Biochemist: This site on the RUN domain of human sorting nexin-29 crowds carboxylates beside arginines and methionines. How does an antibody Fv satisfy both kinds of charge while covering the nonpolar surface?

The target sequence is: SDSDSRVTCLCAQFEAVLQHGLKRSRGLALTAAAIKQAAGFASKTETEPVFWYYVKEVLNKHELQRFYSLRHIASDVGRGRAWLRCALNEHSLERYLHMLLADRCRLSTFYEDWSFVMDEERSSMLPTMAAGLNSILFAINIDNK

The starting Fv is: VH: QVQLQESGPGLVKPSETLSLTCTVSGFSDSLYSYHWVRQAPGKGLEWLGVIINPTKPIYNTPFTSRLTISVDTSKNQFSLKLSSVTAADTAVYYCARSYRSIMEHWGQGTLVTVSS VL: EIVLTQSPDFQSVTPKEKVTITCRASQSIAKFLHWYQQKPDQSPKLLIKHASKLLSGIPSRFSGSGSGTDFTLTINSLEAEDAATYYCQQDARYPRTFGQGTKLEIK

Modelled complex:
């Protein structure tokens, strides 16, 4: 329906912002180079960066278990999307965005200096936008695909 | 070139409200954030707060109950109000603009003296 | 709150000497440390951003280094015009904070 399409678009926009400028996994990159030299494998072991890698840094043990126990979600891309939808359903997205954006040192471990989230003047709008969504009742299926 | 200029009374009586305005050429509340910093005579720099419009201002901890920073986009201005002042609030007050968190552009500063 | 402690507080120096000023953060601030120069009756002037990136128009005798908690501003071959007070400033977290300042004088 139109509301499903608008929700999908909204989720995609938040995902795009959180995805922008993510670094490659630095520790895995060193391991991949060592494996390549020893075993002849190319950069096949490089991990694609996904925003879930950063989101899980602000989740507690119970929250993490929730997303790793989803039956139809097998990828970290999917877990990030499930988290985002859950945060919309539960009106917790503003709180999470404040937590995610508060520590520039932690951000800089995961994000390039030119990323959207590292641009404080622009990224500071994200929690405010999320707060504006609190009057909308979302009932999005988070364990689908 | 961007220019910032502080304006306001140079003398304020104890217990009253110190009020300053910063006029900014090339004002943009979507690209820049705007800060107030002060320096007591013979002392170091003290960050007071920032506003990134339309978000809520962020204040340095000692000032959270007395400080208000606001924006008037139609006048290309942002303002500082510091209530219940004492002699300890005597300082040169600077406004500054930051881009990607870097405070590169500063006003010339204005001395505010708190005295009877 | 992140406390920045500079060393020394004061230094009297001879022209053409190499001058080193340090800034220590109470907790890691990665590279989110900036250096300002302030001459008497003037507003602060940004010299170096992100620990080591020299701003356009700043003489190459100025350099910065460090990451984490320990940072250094170096003036290679000091000139008379470099007599000023120098401040480090962090933007890793709010509130933003400045070091207490290092005043350089020419002998």
């Amino acid at each position: 329906s139109d509301s499903d399409s608008r929700v999908t678009c909204l989720c995609a926009q938040f995902e795009a912002v959180l995805q922008h400028g993510l670094k490659r996994s630095r520790g895995l990159a060193l391991t991949a180079a060592a494996i390549k030299q020893a075993a002849g494998f190319a950069s096949k072991t490089e991990t694609e960066p996904v925003f879930w890698y950063y989101v899980k840094e602000v989740l507690n043990k119970h929250e993490l278990q929730r997303f790793y126990s989803l039956r139809h979600i097998a990828s970290d891309v999917g877990r990030g999307r499930a988290w985002l939808r859950c945060a919309l359903n539960e009106h917790s997205l503003e709180r999470y965005l404040h937590m995610l954006l508060a520590d520039r040192c932690r951000l800089s471990t995961f994000y390039e200096d030119w990323s959207f989230v590292m641009d404080e003047e622009r990224s500071s709008m994200l929690p405010t936008m999320a707060a504006g969504l609190n009057s909308i009742l979302f009932a999005i299926n988070i364990d689908n695909k | 070139q961007v220019q910032l200029q502080e304006s306001g009374p140079g003398l304020v009586k104890p217990s009253e409200t110190l009020s300053l305005t910063c006029t900014v050429s090339g004002f943009s509340d979507s690209l820049y954030s705007y800060h107030w910093v002060r320096q007591a005579p013979g002392k170091g720099l003290e960050w007071l707060g920032v506003i990134i419009n339309p978000t809520k201002p962020i204040y340095n901890t000692p000032f959270t109950s007395r400080l208000t920073i606001s924006v008037d986009t139609s006048k290309n201005q942002f303002s500082l109000k510091l209530s219940s002042v004492t002699a300890a609030d005597t300082a040169v007050y600077y406004c500054a603009r930051s881009y990607r968190s870097i405070m590169e552009h500063w006003g010339q500063g204005t001395l505010v003296t708190v005295s009877s | 709150e992140i406390v920045l402690t500079q060393s020394p507080d004061f230094q009297s120096v001879t022209p053409k000497e190499k001058v080193t000023i340090t800034c220590r953060a109470s907790q890691s601030i990665a590279k989110f440390l900036h250096w300002y120069q302030q001459k008497p009756d003037q507003s602060p002037k940004l010299l170096i951003k992100h620990a080591s990136k020299l701003l356009s128009g700043i003489p190459s005798r100025f350099s910065g280094s460090g990451s984490g908690t320990d940072f250094t501003l170096t003036i290679n071959s000091l000139e008379a015009e470099d007599a000023a007070t120098y401040y480090c400033q962090q933007d890793a977290r709010y509130p933003r904070t400045f070091g207490q300042g290092t005043k350089l004088e020419i002998k």

Structural biologist: Every structure and binding outcome here is computed by a prediction model, not measured. Binder residues carry H: or L: for the heavy or light chain, and unprefixed residues are the target's. Numbering is sequential along each chain, not by an antibody scheme.

At the start, H:Arg100 pairs with Asp119, L:Arg96 pairs with Glu120, and H:Ser33 hydrogen-bonds to Glu121. L:Phe32 rests against Arg104, Cys105, Ser108 and Met118. Each mutant is made from, and compared with, the best design so far, the reference.

Biochemist: What does H:T55I + H:Y99R do to affinity?

Structural biologist: It raises predicted affinity, and this mutant becomes the reference. In CDR-H3, H:Tyr99 only grazes Glu121, whereas arginine forms salt bridges with Asp119 and Glu121, despite nearby Arg122. In CDR-H2, H:Thr55 lies against Ser124, while isoleucine just reaches Thr128. H:Ser98 and H:Ser101 lose hydrogen bonds to Glu121. This pair alone cannot tell us which edit helps.

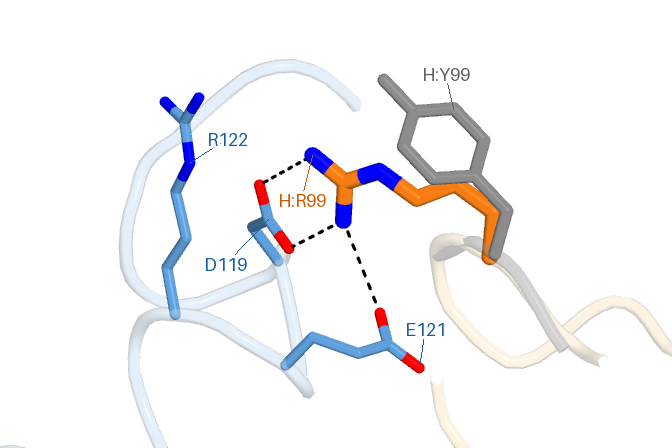
H:Y99R is shown with the old side chain gray, the new one orange, and target Asp119, Glu121 and Arg122 blue. Throughout, dashed lines are the polar contacts of just the one model drawn; the text counts only contacts that most of the models share.

Biochemist: Is the effect of L:D91Y positive, negative, or null?

Structural biologist: Positive in the prediction, so it joins the reference. This CDR-L3 position gives up a salt bridge with Arg104 and packs against it instead, keeping its backbone hydrogen bond. Arginine offers a flat guanidinium group and a hydrocarbon stem, which may suit a ring better than a carboxylate here.

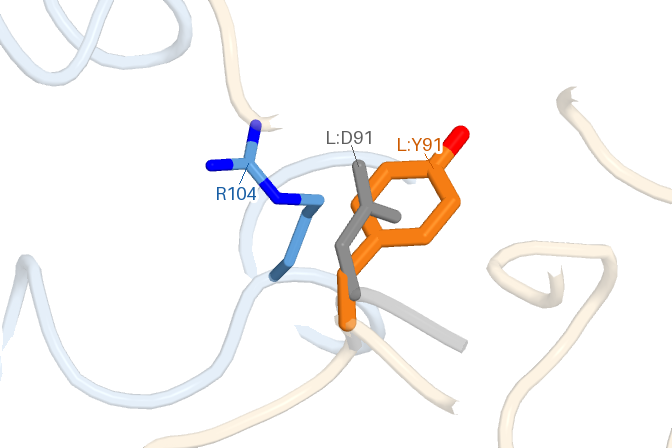
L:D91Y is shown with target Arg104.

Biochemist: Is binding impaired by H:K56D?

Structural biologist: No, predicted binding is preserved, and the reference stands. The CDR-H2 lysine scarcely reaches His98, and aspartate has no stable partner, so the charge reversal probably has little to act on.

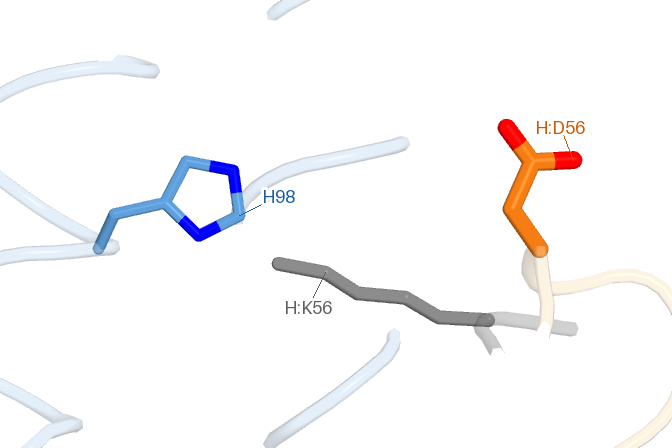
H:K56D is shown with target His98.

Biochemist: Suppose H:L31G were present. Would the Fv be a poorer binder?

Structural biologist: No, it is modelled as about equally good, and the edit is not kept. Leucine and glycine at this CDR-H1 position both merely brush Glu121, so the side chain appears dispensable here.

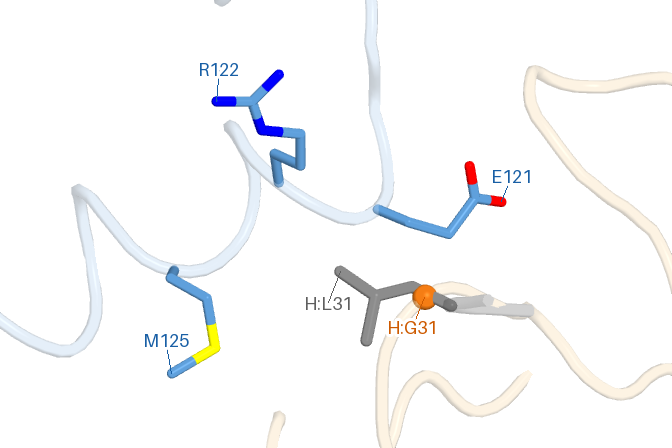
H:L31G appears with target Glu121, Arg122 and Met125.

Biochemist: Would H:L31G + L:R93Q make binding worse or better?

Structural biologist: Neither, by prediction, so the reference holds. Glycine stays on the fringe of Glu121 and Arg122. In CDR-L3, glutamine loses the arginine's packing and salt bridge with Asp103, suggesting that this ion pair is worth little.

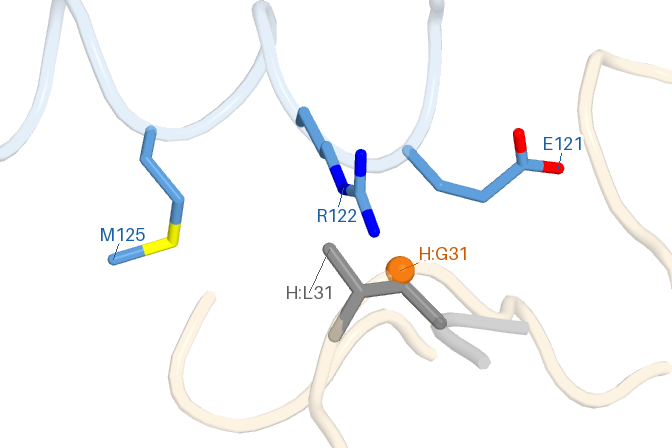
H:L31G, from the double mutant, appears with target Glu121, Arg122 and Met125.

Biochemist: True or false: with H:N53E + H:R100H, the Fv no longer binds as well as the reference.

Structural biologist: False; it is expected to bind about as well, and neither edit is kept. Glutamate loses the hydrogen bond from H:Asn53 to the Glu121 backbone. Histidine loses the Asp119 salt bridge but retains the packing there and the backbone hydrogen bond to Glu121, which may matter more than charge.

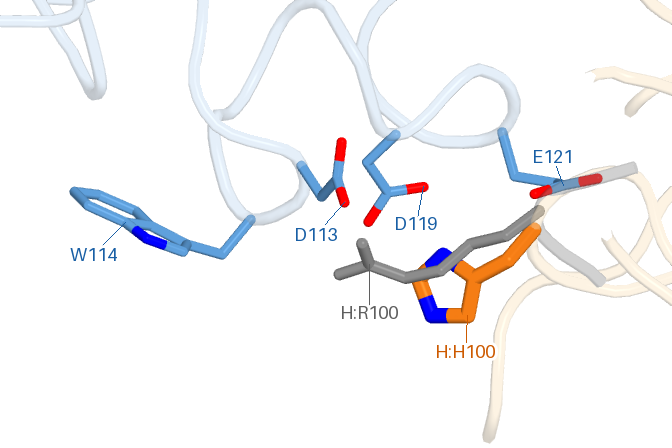
H:R100H is drawn with target Asp113, Trp114, Asp119 and Glu121.

Biochemist: What does L:R93Q alone do to affinity?

Structural biologist: It leaves computed affinity alone, and the reference too. Glutamine lets go of Asp103 and just skims Ala102. The arginine's salt bridge again seems optional, perhaps because water competes for both charges.

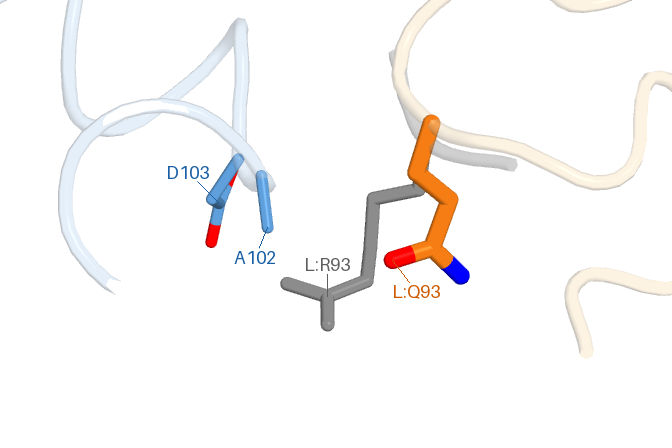
L:R93Q is drawn with target Ala102 and Asp103.

Biochemist: Is the effect of H:N53D + L:R93Q positive, negative, or null?

Structural biologist: Null, as modelled, so neither carries forward. Aspartate trades the hydrogen bond to the Glu121 backbone for a faint touch on Met125, and glutamine again releases Asp103. New heavy-chain packing against Glu121 and Met125 may compensate.

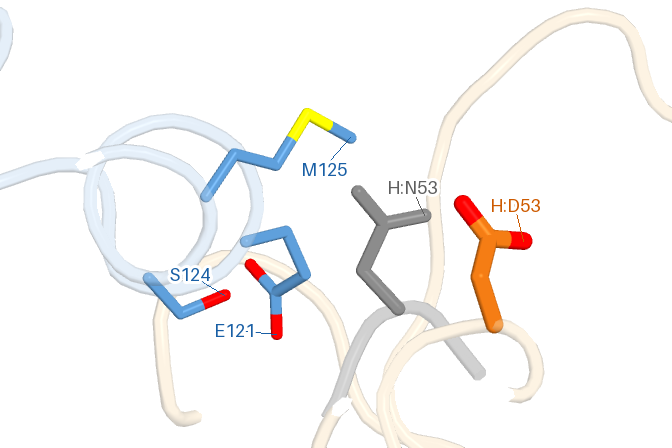
H:N53D is shown with target Glu121, Ser124 and Met125.

Biochemist: Does L:I29M impair binding?

Structural biologist: No, computed binding is preserved, and the reference stays. Isoleucine and methionine at this CDR-L1 position both hardly reach Cys105, so the longer, more flexible chain apparently finds nothing more to cover.

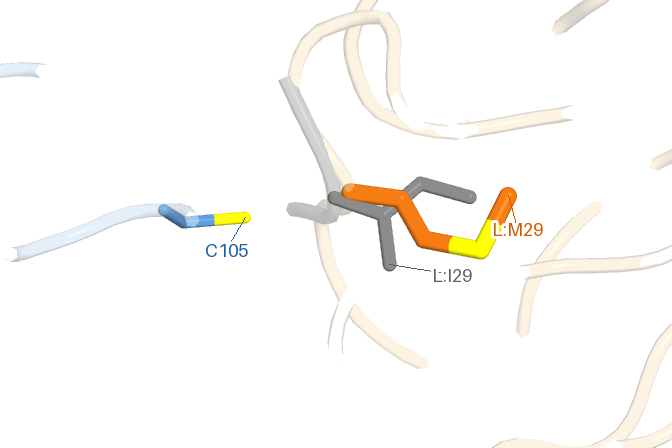
L:I29M is shown with target Cys105.

Biochemist: Suppose H:R99Y were present. Would that make a poorer binder?

Structural biologist: No, it is predicted to be about as good, and arginine stays. The restored tyrosine replaces the salt bridges with a hydrogen bond to Asp119 and packing against Glu121. That hints that H:T55I contributes to the first gain, though the background now includes L:Tyr91.

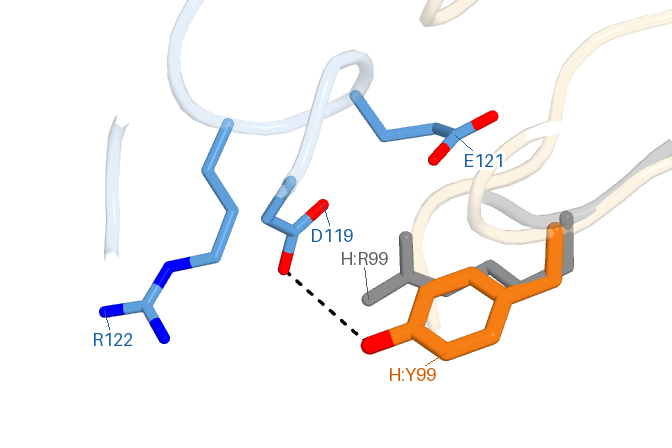
H:R99Y appears with target Asp119, Glu121 and Arg122.

Biochemist: Hypothetically, would L:Y91Q make binding worse or better?

Structural biologist: Worse, in the prediction, so tyrosine remains. Glutamine loses both the packing and the backbone hydrogen bond with Arg104, leaving only a glancing contact. Since tyrosine beats both aspartate and glutamine, its broad ring probably matters more than simply being uncharged.

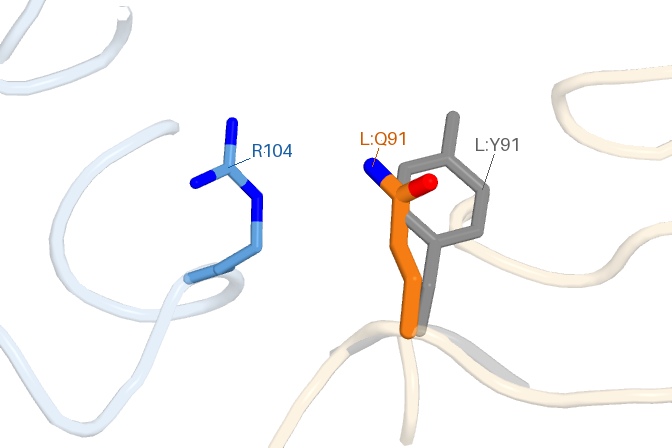
L:Y91Q appears with target Arg104.

Biochemist: True or false: with H:I52S + L:F32E, the Fv binds less well than the reference.

Structural biologist: True; predicted binding is far worse, and the mutant is dropped. In the reference, H:Ile52 lies against Glu120 and Ser124, and L:Phe32 covers Arg104, Cys105, Ser108 and Met118. The mutant cannot be placed reliably, so its contacts are unknown. Losing nonpolar surface on both chains is a plausible cause, but neither edit can be singled out.

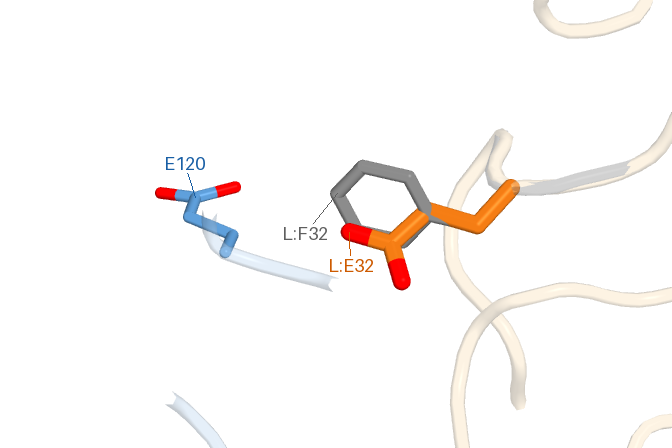
L:F32E is drawn with target Glu120, with the old binder laid onto the new pose.

Biochemist: What does L:A92L do to affinity?

Structural biologist: It reduces modelled affinity, so alanine stays in CDR-L3. Its backbone hydrogen-bonds to the backbone of Arg104. Leucine instead presses against Arg104 and Cys105, while L:Tyr91 loses its packing with Arg104 and L:Phe32 with Cys105. The extra bulk seems to displace better contacts.

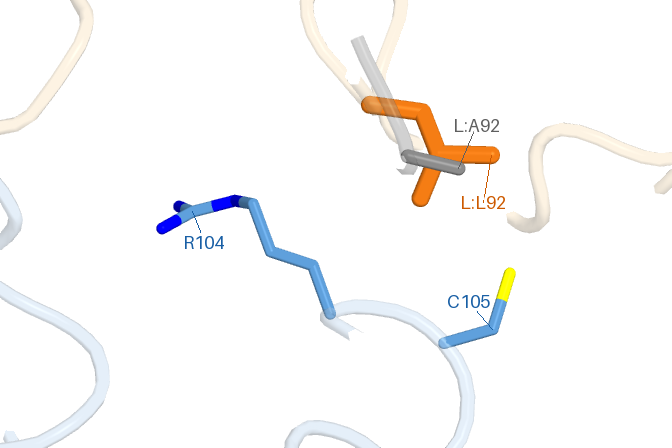
L:A92L is drawn with target Arg104 and Cys105.

Biochemist: Is the effect of H:Y32R positive, negative, or null?

Structural biologist: Null, by prediction, and the reference is unchanged. Tyrosine and arginine at this CDR-H1 position both only skirt Glu121. A positive charge near a carboxylate does not automatically make a salt bridge.

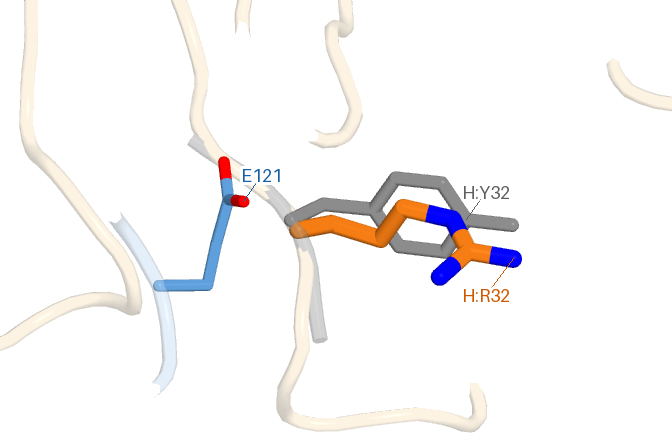
H:Y32R is shown with target Glu121.

Biochemist: Is binding impaired by L:Y94R?

Structural biologist: No, predicted binding is slightly enhanced, and this mutant becomes the reference. In CDR-L3, tyrosine's hydrogen bond and packing with Glu120 give way to a salt bridge. The heavy chain also gains packing against Glu121 and Met125, while H:Ser101 loses its hydrogen bond to Arg104, so the small gain may not come from charge alone.

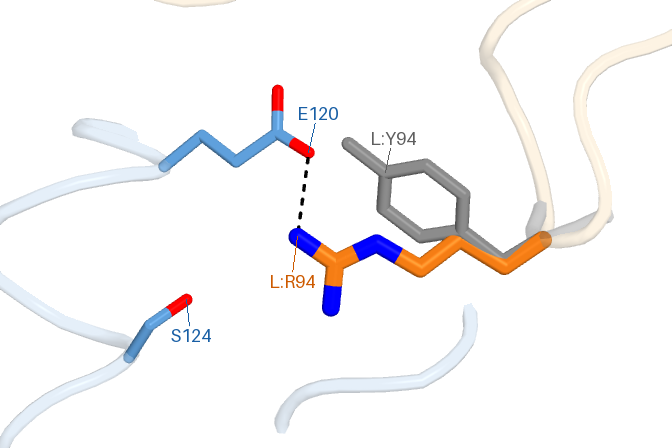
L:Y94R is shown with target Glu120 and Ser124.

Biochemist: Suppose H:S33R were present. Would the Fv become a poorer binder?

Structural biologist: Yes, a far poorer one as modelled, so serine stays in CDR-H1. Arginine still lies against Glu121 and adds packing and a salt bridge with Glu120, but loses serine's hydrogen bond to Glu121. H:Leu31 also comes away from Arg122 and Met125, and H:Pro54 from Met125. The likely reading is that a small hydroxyl fits where a long chain pries its neighbors off.

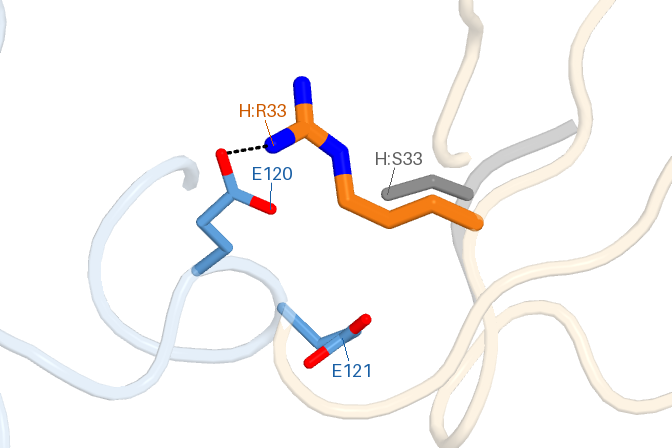
H:S33R appears with target Glu120 and Glu121.

Biochemist: Would H:R99H make binding worse or better?

Structural biologist: Neither, as computed, and the reference holds. Histidine gives up the salt bridges to Asp119 and Glu121, barely meeting the latter, but also removes a like charge from beside Arg122. Those effects may offset each other.

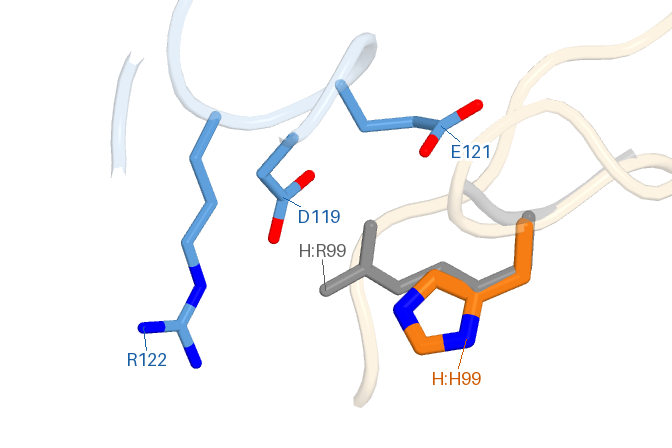
H:R99H appears with target Asp119, Glu121 and Arg122.

Biochemist: True or false: with H:P54T, the Fv no longer matches the reference.

Structural biologist: False; expected binding is about equal, and proline stays. Threonine loses proline's contact with Met125, but its CDR-H2 neighbors may make up for it: H:Ile52 settles against Glu120 and Ser124, and H:Asn53 hydrogen-bonds to the Glu121 backbone.

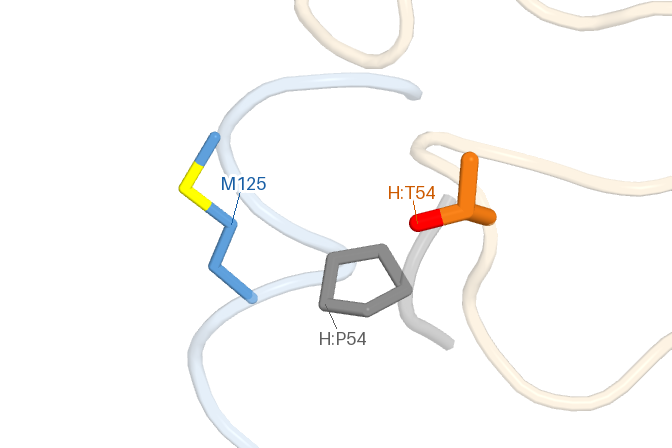
H:P54T is drawn with target Met125.

Biochemist: What does H:I55N + L:R94E do to affinity?

Structural biologist: It leaves predicted affinity about the same, and neither edit is kept. Asparagine replaces isoleucine's packing against Ser124 and Met125 with hydrogen bonds to Ser124 and Thr128. Glutamate turns the Glu120 salt bridge into a meeting of like charges. The new hydrogen bonds might offset that repulsion, or both positions might simply be tolerant.

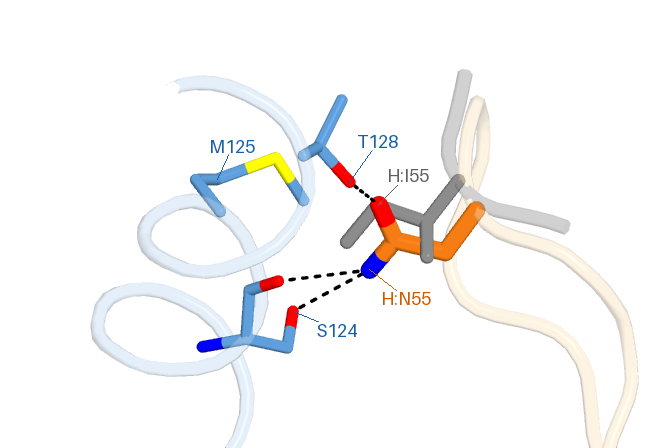
H:I55N is drawn with target Ser124, Met125 and Thr128.

Biochemist: Which design comes out best overall?

Structural biologist: The one carrying H:T55I + H:Y99R + L:D91Y + L:Y94R. It is predicted to bind far better than the starting Fv, with a confidently modelled interface.

Its sequence is: VH: QVQLQESGPGLVKPSETLSLTCTVSGFSDSLYSYHWVRQAPGKGLEWLGVIINPIKPIYNTPFTSRLTISVDTSKNQFSLKLSSVTAADTAVYYCARSRRSIMEHWGQGTLVTVSS VL: EIVLTQSPDFQSVTPKEKVTITCRASQSIAKFLHWYQQKPDQSPKLLIKHASKLLSGIPSRFSGSGSGTDFTLTINSLEAEDAATYYCQQYARRPRTFGQGTKLEIK

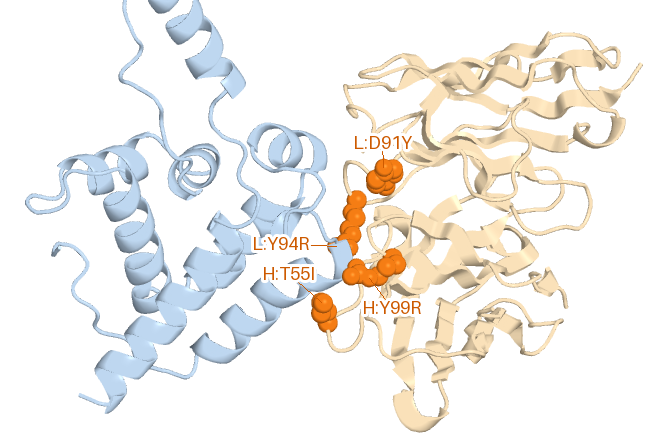
The whole final complex shows the target pale blue, the binder pale orange, and side chains that differ from the start as orange spheres.

Biochemist: So what does this target want from a binder?

Structural biologist: Around Arg104, the predictions favor aromatic cover and a close backbone approach. The clearest evidence is for the ring of L:Tyr91, with small L:Ala92 beside it. L:Phe32 on that patch and nonpolar H:Ile52 by the glutamates also look worth keeping, though they are only changed together.

Along Asp119, Glu120 and Glu121, they favor a small hydrogen-bond donor at H:Ser33. Salt bridges come from H:Arg99, H:Arg100, L:Arg94 and the untested L:Arg96, but L:Arg94 brings only a slight predicted gain, and mutants lacking any one of the first three can hold level. Near Ser124, Met125 and Thr128, H:Ile55 supplies packing, although a hydrogen-bonding side chain may also serve.

The predictions argue against swapping L:Tyr91 for a smaller polar residue, making L:Phe32 and H:Ile52 polar together, or putting bulky side chains in place of H:Ser33 or L:Ala92, even when they offer new contacts.